# Engineering a nanobody against a cold-shock protein

The target is a cold-shock protein from an unclassified Methylocystis, and the sequence shown may be one domain of it. Its binding site is a sheet of strands rich in aromatic side chains, bordered by loops that carry arginines.

Target sequence: MQLGTIKYYSPERGFGFVRPDSGGASVFFHSDVLQHARIEGVTPGLKVYFETAADLRRGTEWVEKVKPGGAPIASKGTTP

Starting nanobody (VHH) sequence: QVQLVESGGRLVQTGGSLRLSCAASGDTSDVVAVGWFRQAPGKEREFVAAIYLIIGDTYYADSVAGRFTISRDNAKNTVALQMNSLKPEDTAIYYCAAALGSDPRLEPSYWGQGTQVTVSS

Co-folded model of the target and the binder:
């Protein structure tokens, strides 16, 4: 999985976009991926880990799976 | 329902330029992406370019990158494809397509009738 930042999410419309933190184009996601990962409270700026799938013949790419993005890794463990 | 109407296709010389337009009408509130596809004689339809309407990001097939520009005019509810440095291999019927946010894979749900672009050598 790669780390990304939520750029847009509409719970009313049921979709959003995540931008890879490594750079490049934003990727479309349907709200179903959030539901499957049990992620709530999604707003722009939220970090997530995600995987993509693509249909190269149609030029489409979408988020297939998502997991909660980390707070800084040090904040989840003990500070040295 | 969304209706898409392409315009601007014509015969042009190699090296020339052309601007295609796609006008959308009907209930466009759920449209999140508009793209251009093309189909040359004897070939499968292929992706050319797309724009995500909310975030404004654009995407291009490698064969057209640097030569074609997709843009939108929010005031007119239209999407345009500016085609520069045209080559004979760009000859095709060009289709406008729209994808809805309710489709988890962004498969186009609506297609226009197409506009013919012919590039002569």
């Amino acid at each position: 999985m790669q780390l990304g930042t939520i750029k847009y999410y509409s719970p009313e419309r049921g979709f959003g976009f995540v931008r890879p933190d490594s750079g490049g184009a934003s990727v479309f996601f349907h709200s179903d991926v959030l539901q499957h990962a049990r992620i709530e409270g999604v707003t722009p700026g939220l970090k997530v880990y995600f995987e993509t799938a693509a249909d190269l013949r149609r030029g489409t790419e979408w988020v297939e799976k998502v997991k909660p993005g980390g707070a800084p890794i040090a904040s989840k463990g003990t500070t040295p | 329902q969304v209706q898409l109407v392409e315009s601007g296709g014509r015969l042009v010389q190699t090296g020339g330029s052309l601007r295609l337009s796609c006008a959308a009408s009907g209930d466009t509130s759920d449209v999140v992406a508009v793209g251009w596809f093309r189909q040359a004689p004897g070939k499968e339809r292929e992706f050319v370019a797309a724009i995500y309407l909310i975030i404004g990001d654009t995407y291009y097939a490698d064969s057209v990158a640097g030569r074609f520009t997709i843009s939108r005019d929010n005031a007119k509810n239209t999407v345009a494809l500016q085609m520069n440095s045209l080559k004979p291999e760009d000859t095709a019927i060009y289709y406008c397509a729209a994808a809805l946010g309710s489709d988890p894979r962004l498969e186009p749900s609506y297609w226009g009738q197409g506009t013919q672009v012919t590039v002569s050598s």

Residues are numbered sequentially along each chain, not by an antibody scheme. In the starting model, the binder's loops CDR1, CDR2 and CDR3 cover target Tyr8, Phe15, Phe17, Phe28, His30 and Trp62, while its framework meets target Arg57, Arg58 and Gly59. Each trial edits the parent sequence, meaning the best design so far, and is judged against it. All structures and binding effects here are computed estimates that await experimental confirmation.

## Trial 1: P104K

The P104K variant's engagement with the target is predicted to remain steady. In CDR3, binder Pro104 rests against target His30. Lysine keeps that contact and adds a salt bridge to target Asp32. The ion pair brings no evident benefit, perhaps because surface charges are already well solvated by water. The parent sequence is unchanged.

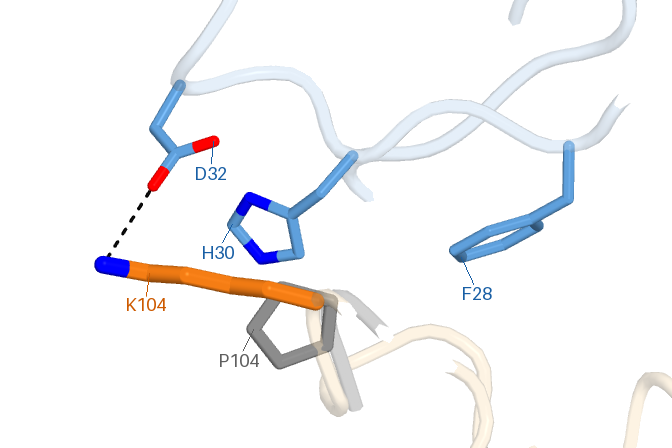
P104K is shown with the old side chain in gray, the new one in orange, and target Phe28, His30 and Asp32 in blue. The close-ups each come from a single predicted structure, whose polar contacts are dashed; the text follows the consensus of the predictions, so the two can differ.

## Trial 2: Y52L

For Y52L, predicted binding to the target is higher. Tyrosine and leucine at this CDR2 position both lie against target Phe17, but with leucine, binder Ile54 also reaches that ring and binder Asp57 meets target Ala25. The smaller side chain may let the loop settle closer to the sheet. The edit is carried forward.

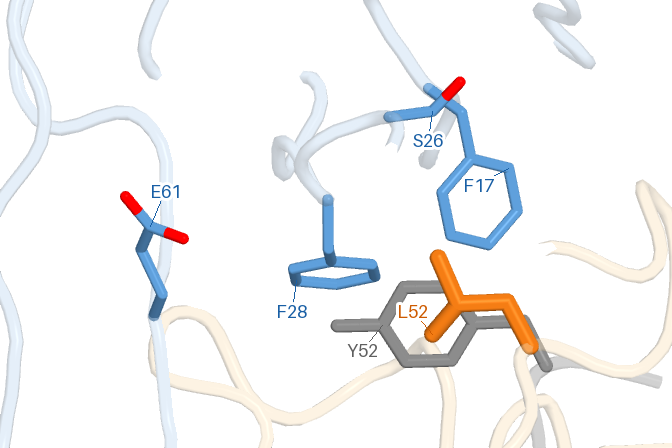
Y52L is shown with target Phe17, Ser26, Phe28 and Glu61.

## Trial 3: A33R

In the model, the A33R mutant looks like a large improvement. Binder Ala33, in CDR1, has no lasting contact with the target. Arginine hydrogen-bonds to the backbone of target Arg58 and Gly59 and lies along Thr60, while binder Phe47 gains contact with target Arg58. A positive residue can plausibly suit this arginine-rich region because its long side chain brings hydrogen-bond donors to backbone carbonyls. A33R joins the parent sequence.

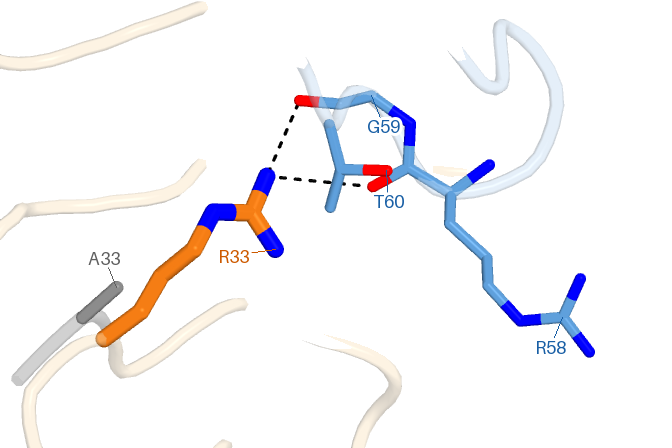
A33R is shown with target Arg58, Gly59 and Thr60.

## Trial 4: V32L

On this prediction, V32L would make binding much weaker. Leucine at this CDR1 position touches target Phe15, as valine does, but its surroundings rearrange. Binder Ser29 loses its backbone hydrogen bond to target Arg13, binder Ile54 leaves target Phe17, and binder Pro104 trades target His30 for Phe28. The longer side chain may wedge a close-fitting surface apart. Valine stays.

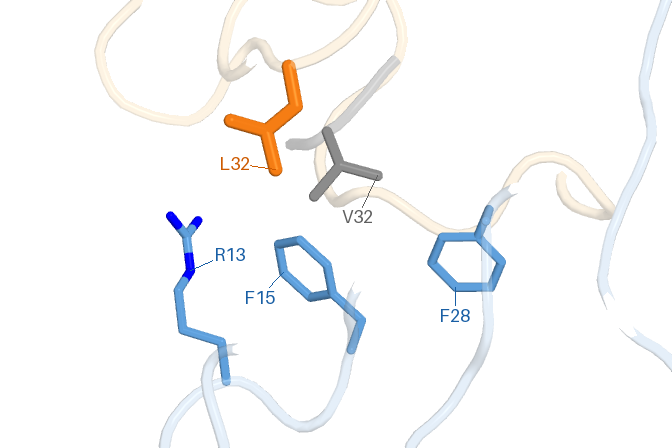
V32L is shown with target Arg13, Phe15 and Phe28.

## Trial 5: R33K+I54W+P104A

As a result of R33K+I54W+P104A, much predicted affinity toward the target is lost. Binder Lys33 still bonds to the backbone of target Gly59 but lacks arginine's contacts with Arg58 and Thr60. In CDR2, Trp54 keeps target Tyr8 and Phe15 while exchanging Phe17 for Arg13. Binder Ala104 remains against target His30. Either lysine's smaller bonding group or tryptophan's bulk could be responsible, but the effects cannot be separated. The set is discarded.

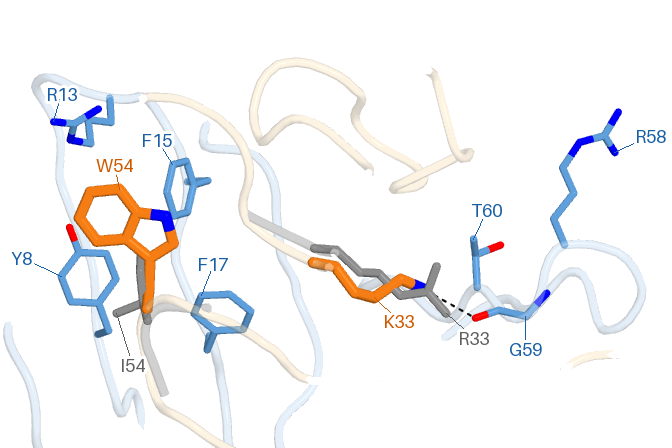
I54W and R33K are shown with target Tyr8, Arg13, Phe15, Phe17, Arg58, Gly59 and Thr60.

## Trial 6: I55L

The I55L variant's engagement with the target is expected to hold steady. Both isomers give CDR2 a hydrophobic contact with target Phe17, which suggests that the placement of the branch matters little here. The parent sequence keeps isoleucine.

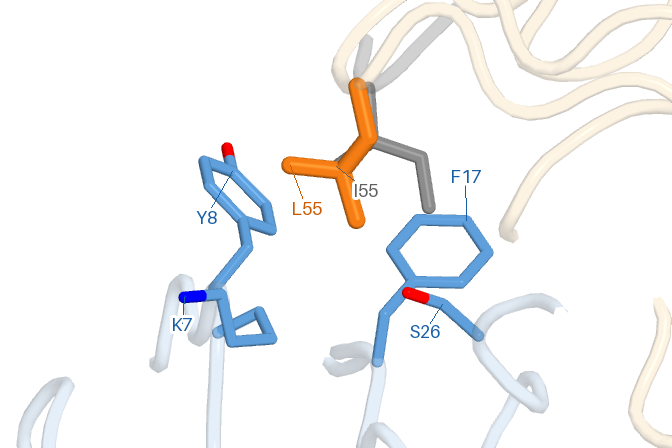
I55L is shown with target Lys7, Tyr8, Phe17 and Ser26.

## Trial 7: G101L

For G101L, computed binding to the target is lower. Binder Gly101, in CDR3, only grazes target Gly14, Phe15, Phe28 and His30. Leucine makes firmer contact with Phe15, and an intermittent salt bridge between binder Asp30 and target Arg13 reappears. These gains do not explain the decline, although the loop may accommodate a bulky side chain poorly. The edit is dropped.

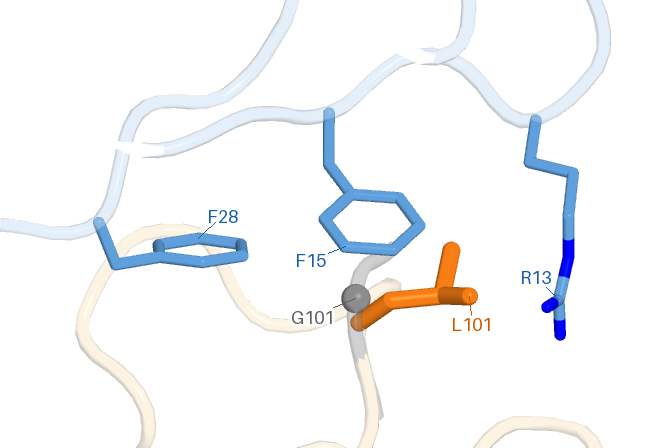
G101L is shown with target Arg13, Phe15 and Phe28.

## Trial 8: R33N

As modelled, the R33N mutant looks like a large step backward. Arginine's contacts with target Arg58, Gly59 and Thr60 disappear, and asparagine forms no stable replacement. Its amide can donate hydrogen bonds but is probably too short to span the gap. Binder Arg33 is retained.

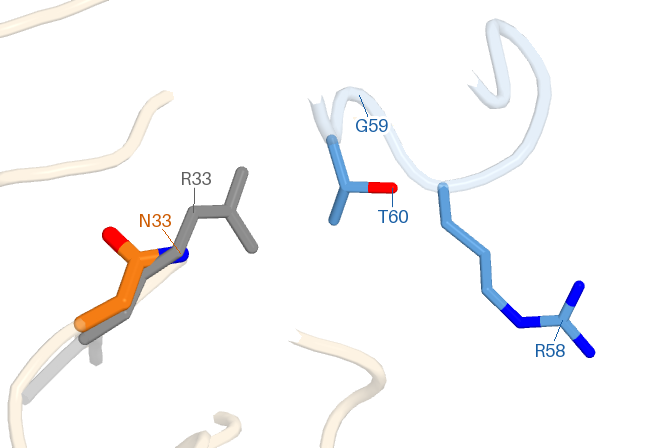
R33N is shown with target Arg58, Gly59 and Thr60.

## Trial 9: L106V

On this prediction, L106V would make binding far weaker. Binder Leu106, in CDR3, sits against target Phe28, whereas valine merely brushes target Arg58 and the whole nanobody shifts. Binder Val32 leaves target Phe15, and binder Arg33 loses its bond to target Gly59. New contacts, including a salt bridge from binder Asp57 to target Lys7, do not compensate. Leucine's reach appears to help set the binding orientation, and it is kept.

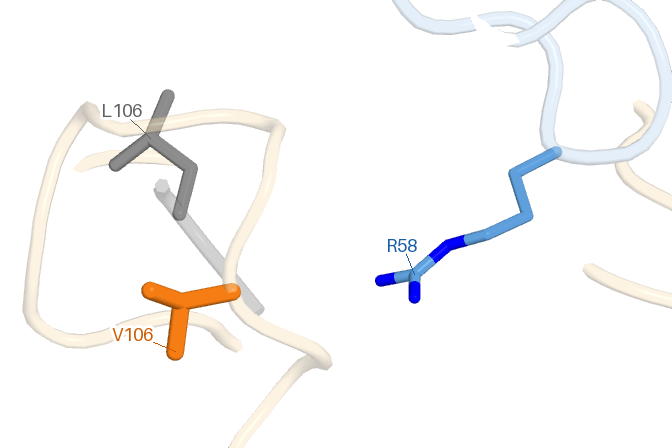
L106V is shown with target Arg58, the old binder being laid onto the new pose.

## Trial 10: Y59N+G101P+D103N

As a result of Y59N+G101P+D103N, predicted affinity toward the target is gained. In CDR2, Tyr59 touches target Ala25 and bonds to the Ser26 backbone, while its replacement, asparagine, bonds to the backbone of target Gly59. In CDR3, Pro101 settles against target Phe15 and Phe28, which glycine only skims. Binder residue 103 remains at the fringe of target Phe28, and the salt bridge from binder Asp30 to target Arg13 returns.

Proline offers a compact nonpolar surface and may also stiffen the loop, unlike the leucine tried here earlier. No edit is tested alone, however, so the credit belongs to the set. All three are carried forward.

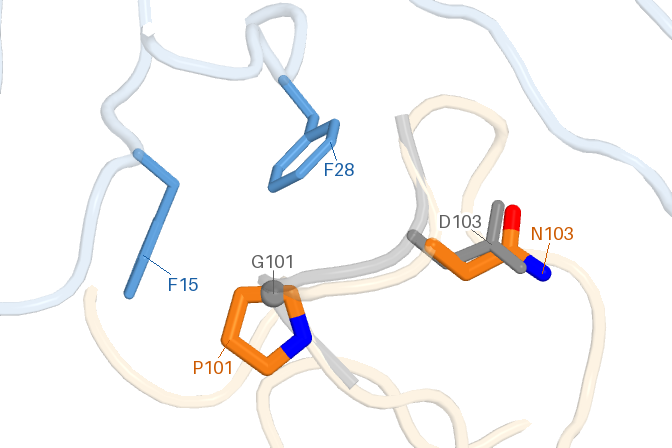
G101P and D103N are shown with target Phe15 and Phe28.

## Trial 11: V32I+N103D+P108Y

The V32I+N103D+P108Y variant's engagement with the target is predicted to fade sharply. Binder Ile32 reaches target Phe28 as well as Phe15, and binder residue 103 stays peripheral. In CDR3, Pro108 scarcely meets target Arg58, but tyrosine leans on target Thr60. Meanwhile, binder Arg33 loses target Thr60 and its bond to Arg58, and binder Asn59 releases target Gly59. Tyrosine may displace the arginine, though added bulk at position 32 could also contribute. None of these edits is kept.

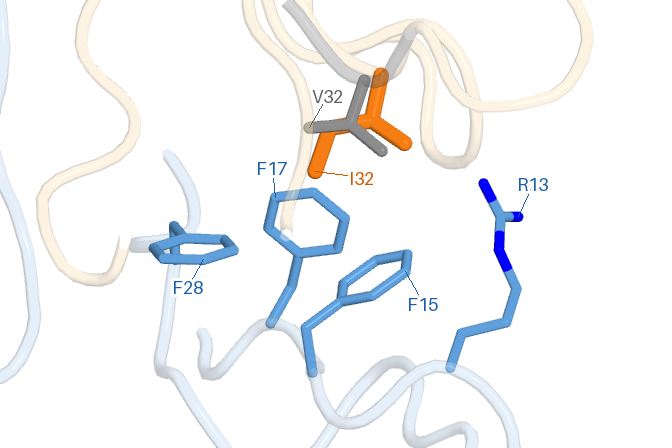
V32I is shown with target Arg13, Phe15, Phe17 and Phe28.

## Trial 12: L52V

For L52V, modelled binding to the target is lower. Valine preserves the contact with target Phe17, but binder Arg33 loses its hydrogen bond to target Arg58, and binder Glu107 approaches the like-charged target Asp55. Valine branches next to the backbone, which may alter how CDR2 sits on the sheet. Leucine remains in the parent sequence.

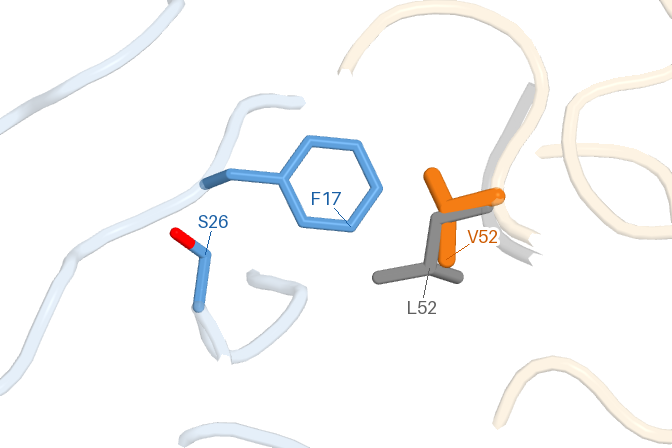
L52V is shown with target Phe17 and Ser26.

## Trial 13: D30G

In the prediction, the D30G mutant looks neither better nor worse. Binder Asp30, in CDR1, forms a salt bridge with target Arg13, and glycine substitutes a backbone hydrogen bond to the same residue. Binder Glu107 again nears target Asp55, here without a net penalty. The salt bridge seems dispensable, but the parent sequence is unchanged.

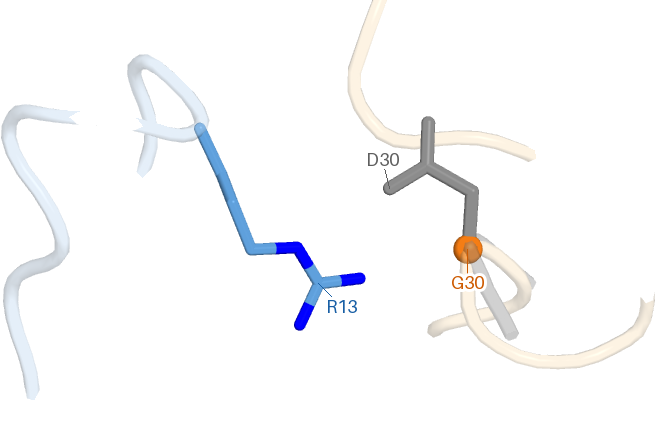
D30G is shown with target Arg13.

## Trial 14: R33P

On this prediction, R33P would make binding much weaker. Proline makes no persistent contact where arginine holds target Arg58, Gly59 and Thr60. It has neither length nor a hydrogen-bond donor, which supports the inference that this position must reach the target backbone. Arginine stays.

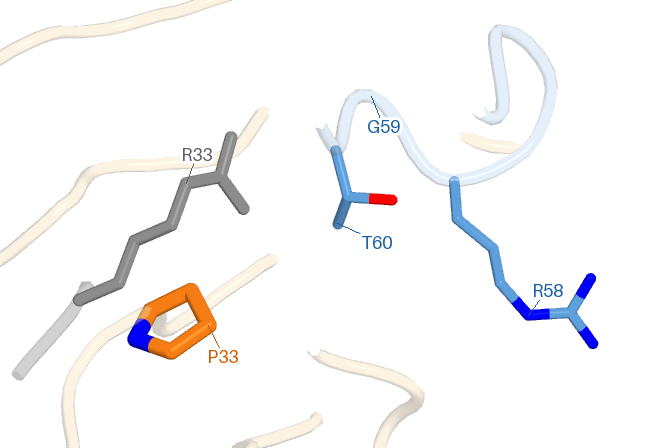
R33P is shown with target Arg58, Gly59 and Thr60.

## Trial 15: T58D+N59D+L106I

As a result of T58D+N59D+L106I, computed affinity toward the target falls steeply. In CDR2, Asp58 brushes target Ala25 where threonine has no regular partner, and binder Asp59 exchanges the bond to target Gly59 for contact with Ala25. Binder Ile106 keeps target Phe28 and adds Phe17. Despite gains elsewhere, binder Arg33 and Phe47 both lose their hold on target Arg58, and Arg33 also leaves target Thr60. Aspartate cannot donate a side-chain hydrogen bond as asparagine does, which may loosen this edge, but no single edit can be blamed. The set is rejected.

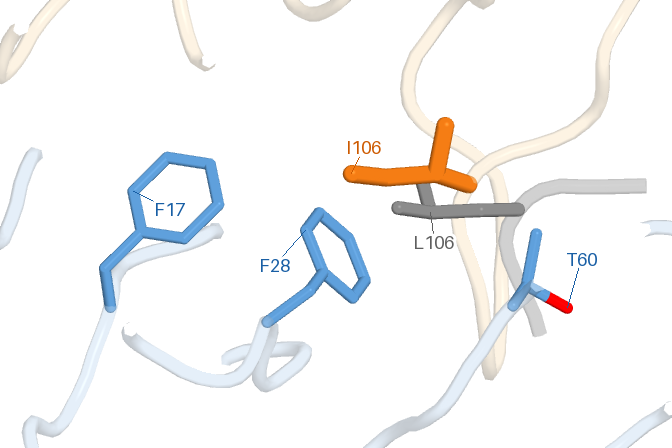
L106I is shown with target Phe17, Phe28 and Thr60.

## Trial 16: S102Q

The S102Q variant's engagement with the target is expected to stay level. Serine and glutamine at this CDR3 position both make only glancing contact with target His30, so the extra length apparently finds no partner. Serine is retained.

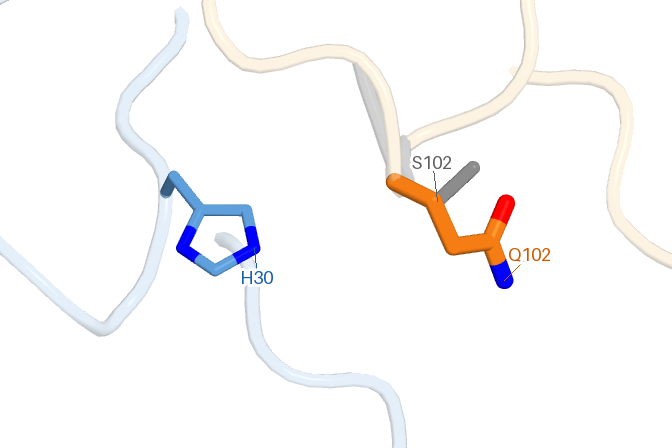
S102Q is shown with target His30.

## Trial 17: L52Q

For L52Q, predicted binding to the target is steady. Glutamine lies against target Phe17 as leucine does, although binder Asp57 loses a hydrogen bond to target Ser26. The position seems to tolerate a flexible polar side chain of similar size. The edit is not adopted.

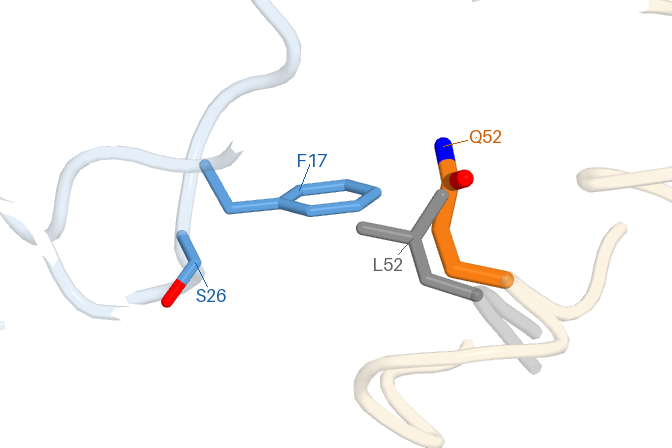
L52Q is shown with target Phe17 and Ser26.

## Trial 18: L52S

As modelled, the L52S mutant looks about equal to the parent sequence. Serine hardly reaches target Phe17, and hydrogen bonds from binder Arg33 to target Arg58 and from binder Asp57 to target Ser26 are lost. The contacts do not explain this tolerance. Since valine loses the same Arg33 bond, that loss alone is unlikely to account for its poorer result. Avoiding aromatic bulk and branching beside the backbone may matter more here than hydrophobicity. Leucine stays.

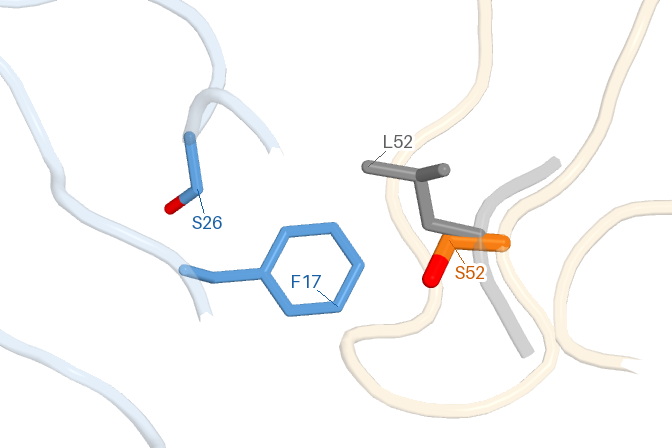
L52S is shown with target Phe17 and Ser26.

## Trial 19: R33Y+I55D+R105L

On this prediction, R33Y+I55D+R105L would make binding far weaker. The model cannot place this variant reliably, so its contacts are unknown. In the parent sequence, Arg33 bonds to the target backbone, Ile55 covers target Phe17, and Arg105 in CDR3 lies against target Trp62. Removing either arginine or setting a charge beside a phenyl ring could be costly, but the cause is unresolved. The edits are discarded.

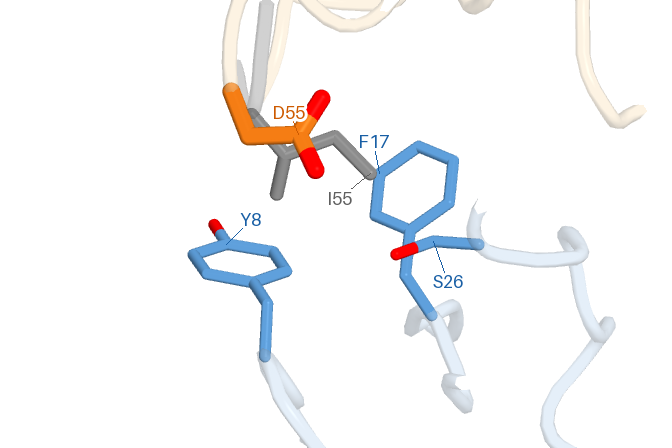
I55D is shown with target Tyr8, Phe17 and Ser26, the variant being laid onto the earlier design's pose.

## The final design

The best design is the trial 10 variant, which carries A33R+Y52L+Y59N+G101P+D103N. It is predicted to bind far better than the starting nanobody, and its interface is modelled with confidence.

Final sequence: QVQLVESGGRLVQTGGSLRLSCAASGDTSDVVRVGWFRQAPGKEREFVAAILLIIGDTNYADSVAGRFTISRDNAKNTVALQMNSLKPEDTAIYYCAAALPSNPRLEPSYWGQGTQVTVSS

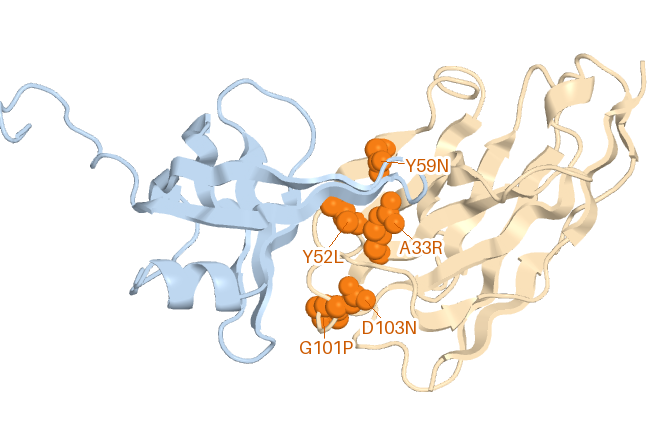
The final complex is shown with the target in pale blue, the binder in pale orange, and the side chains that differ from the start as orange spheres.

## What this target wants from a binder

The predictions most clearly favor arginine at binder position 33, where a long hydrogen-bond donor reaches the backbone of target Arg58 and Gly59. Alanine, asparagine and proline all fare much worse. Binder Asn59 bonds to the same stretch, although its benefit is seen only in combination.

Over the aromatic sheet, they favor closely fitted nonpolar side chains: binder Val32 on target Phe15, binder Leu106 on target Phe28, and isoleucine or leucine at binder position 55 on target Phe17. Binder Ile54 and Pro101 complete this surface, though neither is assessed alone. At binder position 52, leucine, glutamine and serine serve about equally, while tyrosine and valine are poorer.

The predictions argue against leucine at binder positions 32 and 101, valine at 106, and combinations that pull binder Arg33 away from target Thr60. Salt bridges from binder positions 30 and 104 make little difference. Overall, the models favor a snug fit to the target's aromatic rings, secured by hydrogen bonds to the neighboring backbone.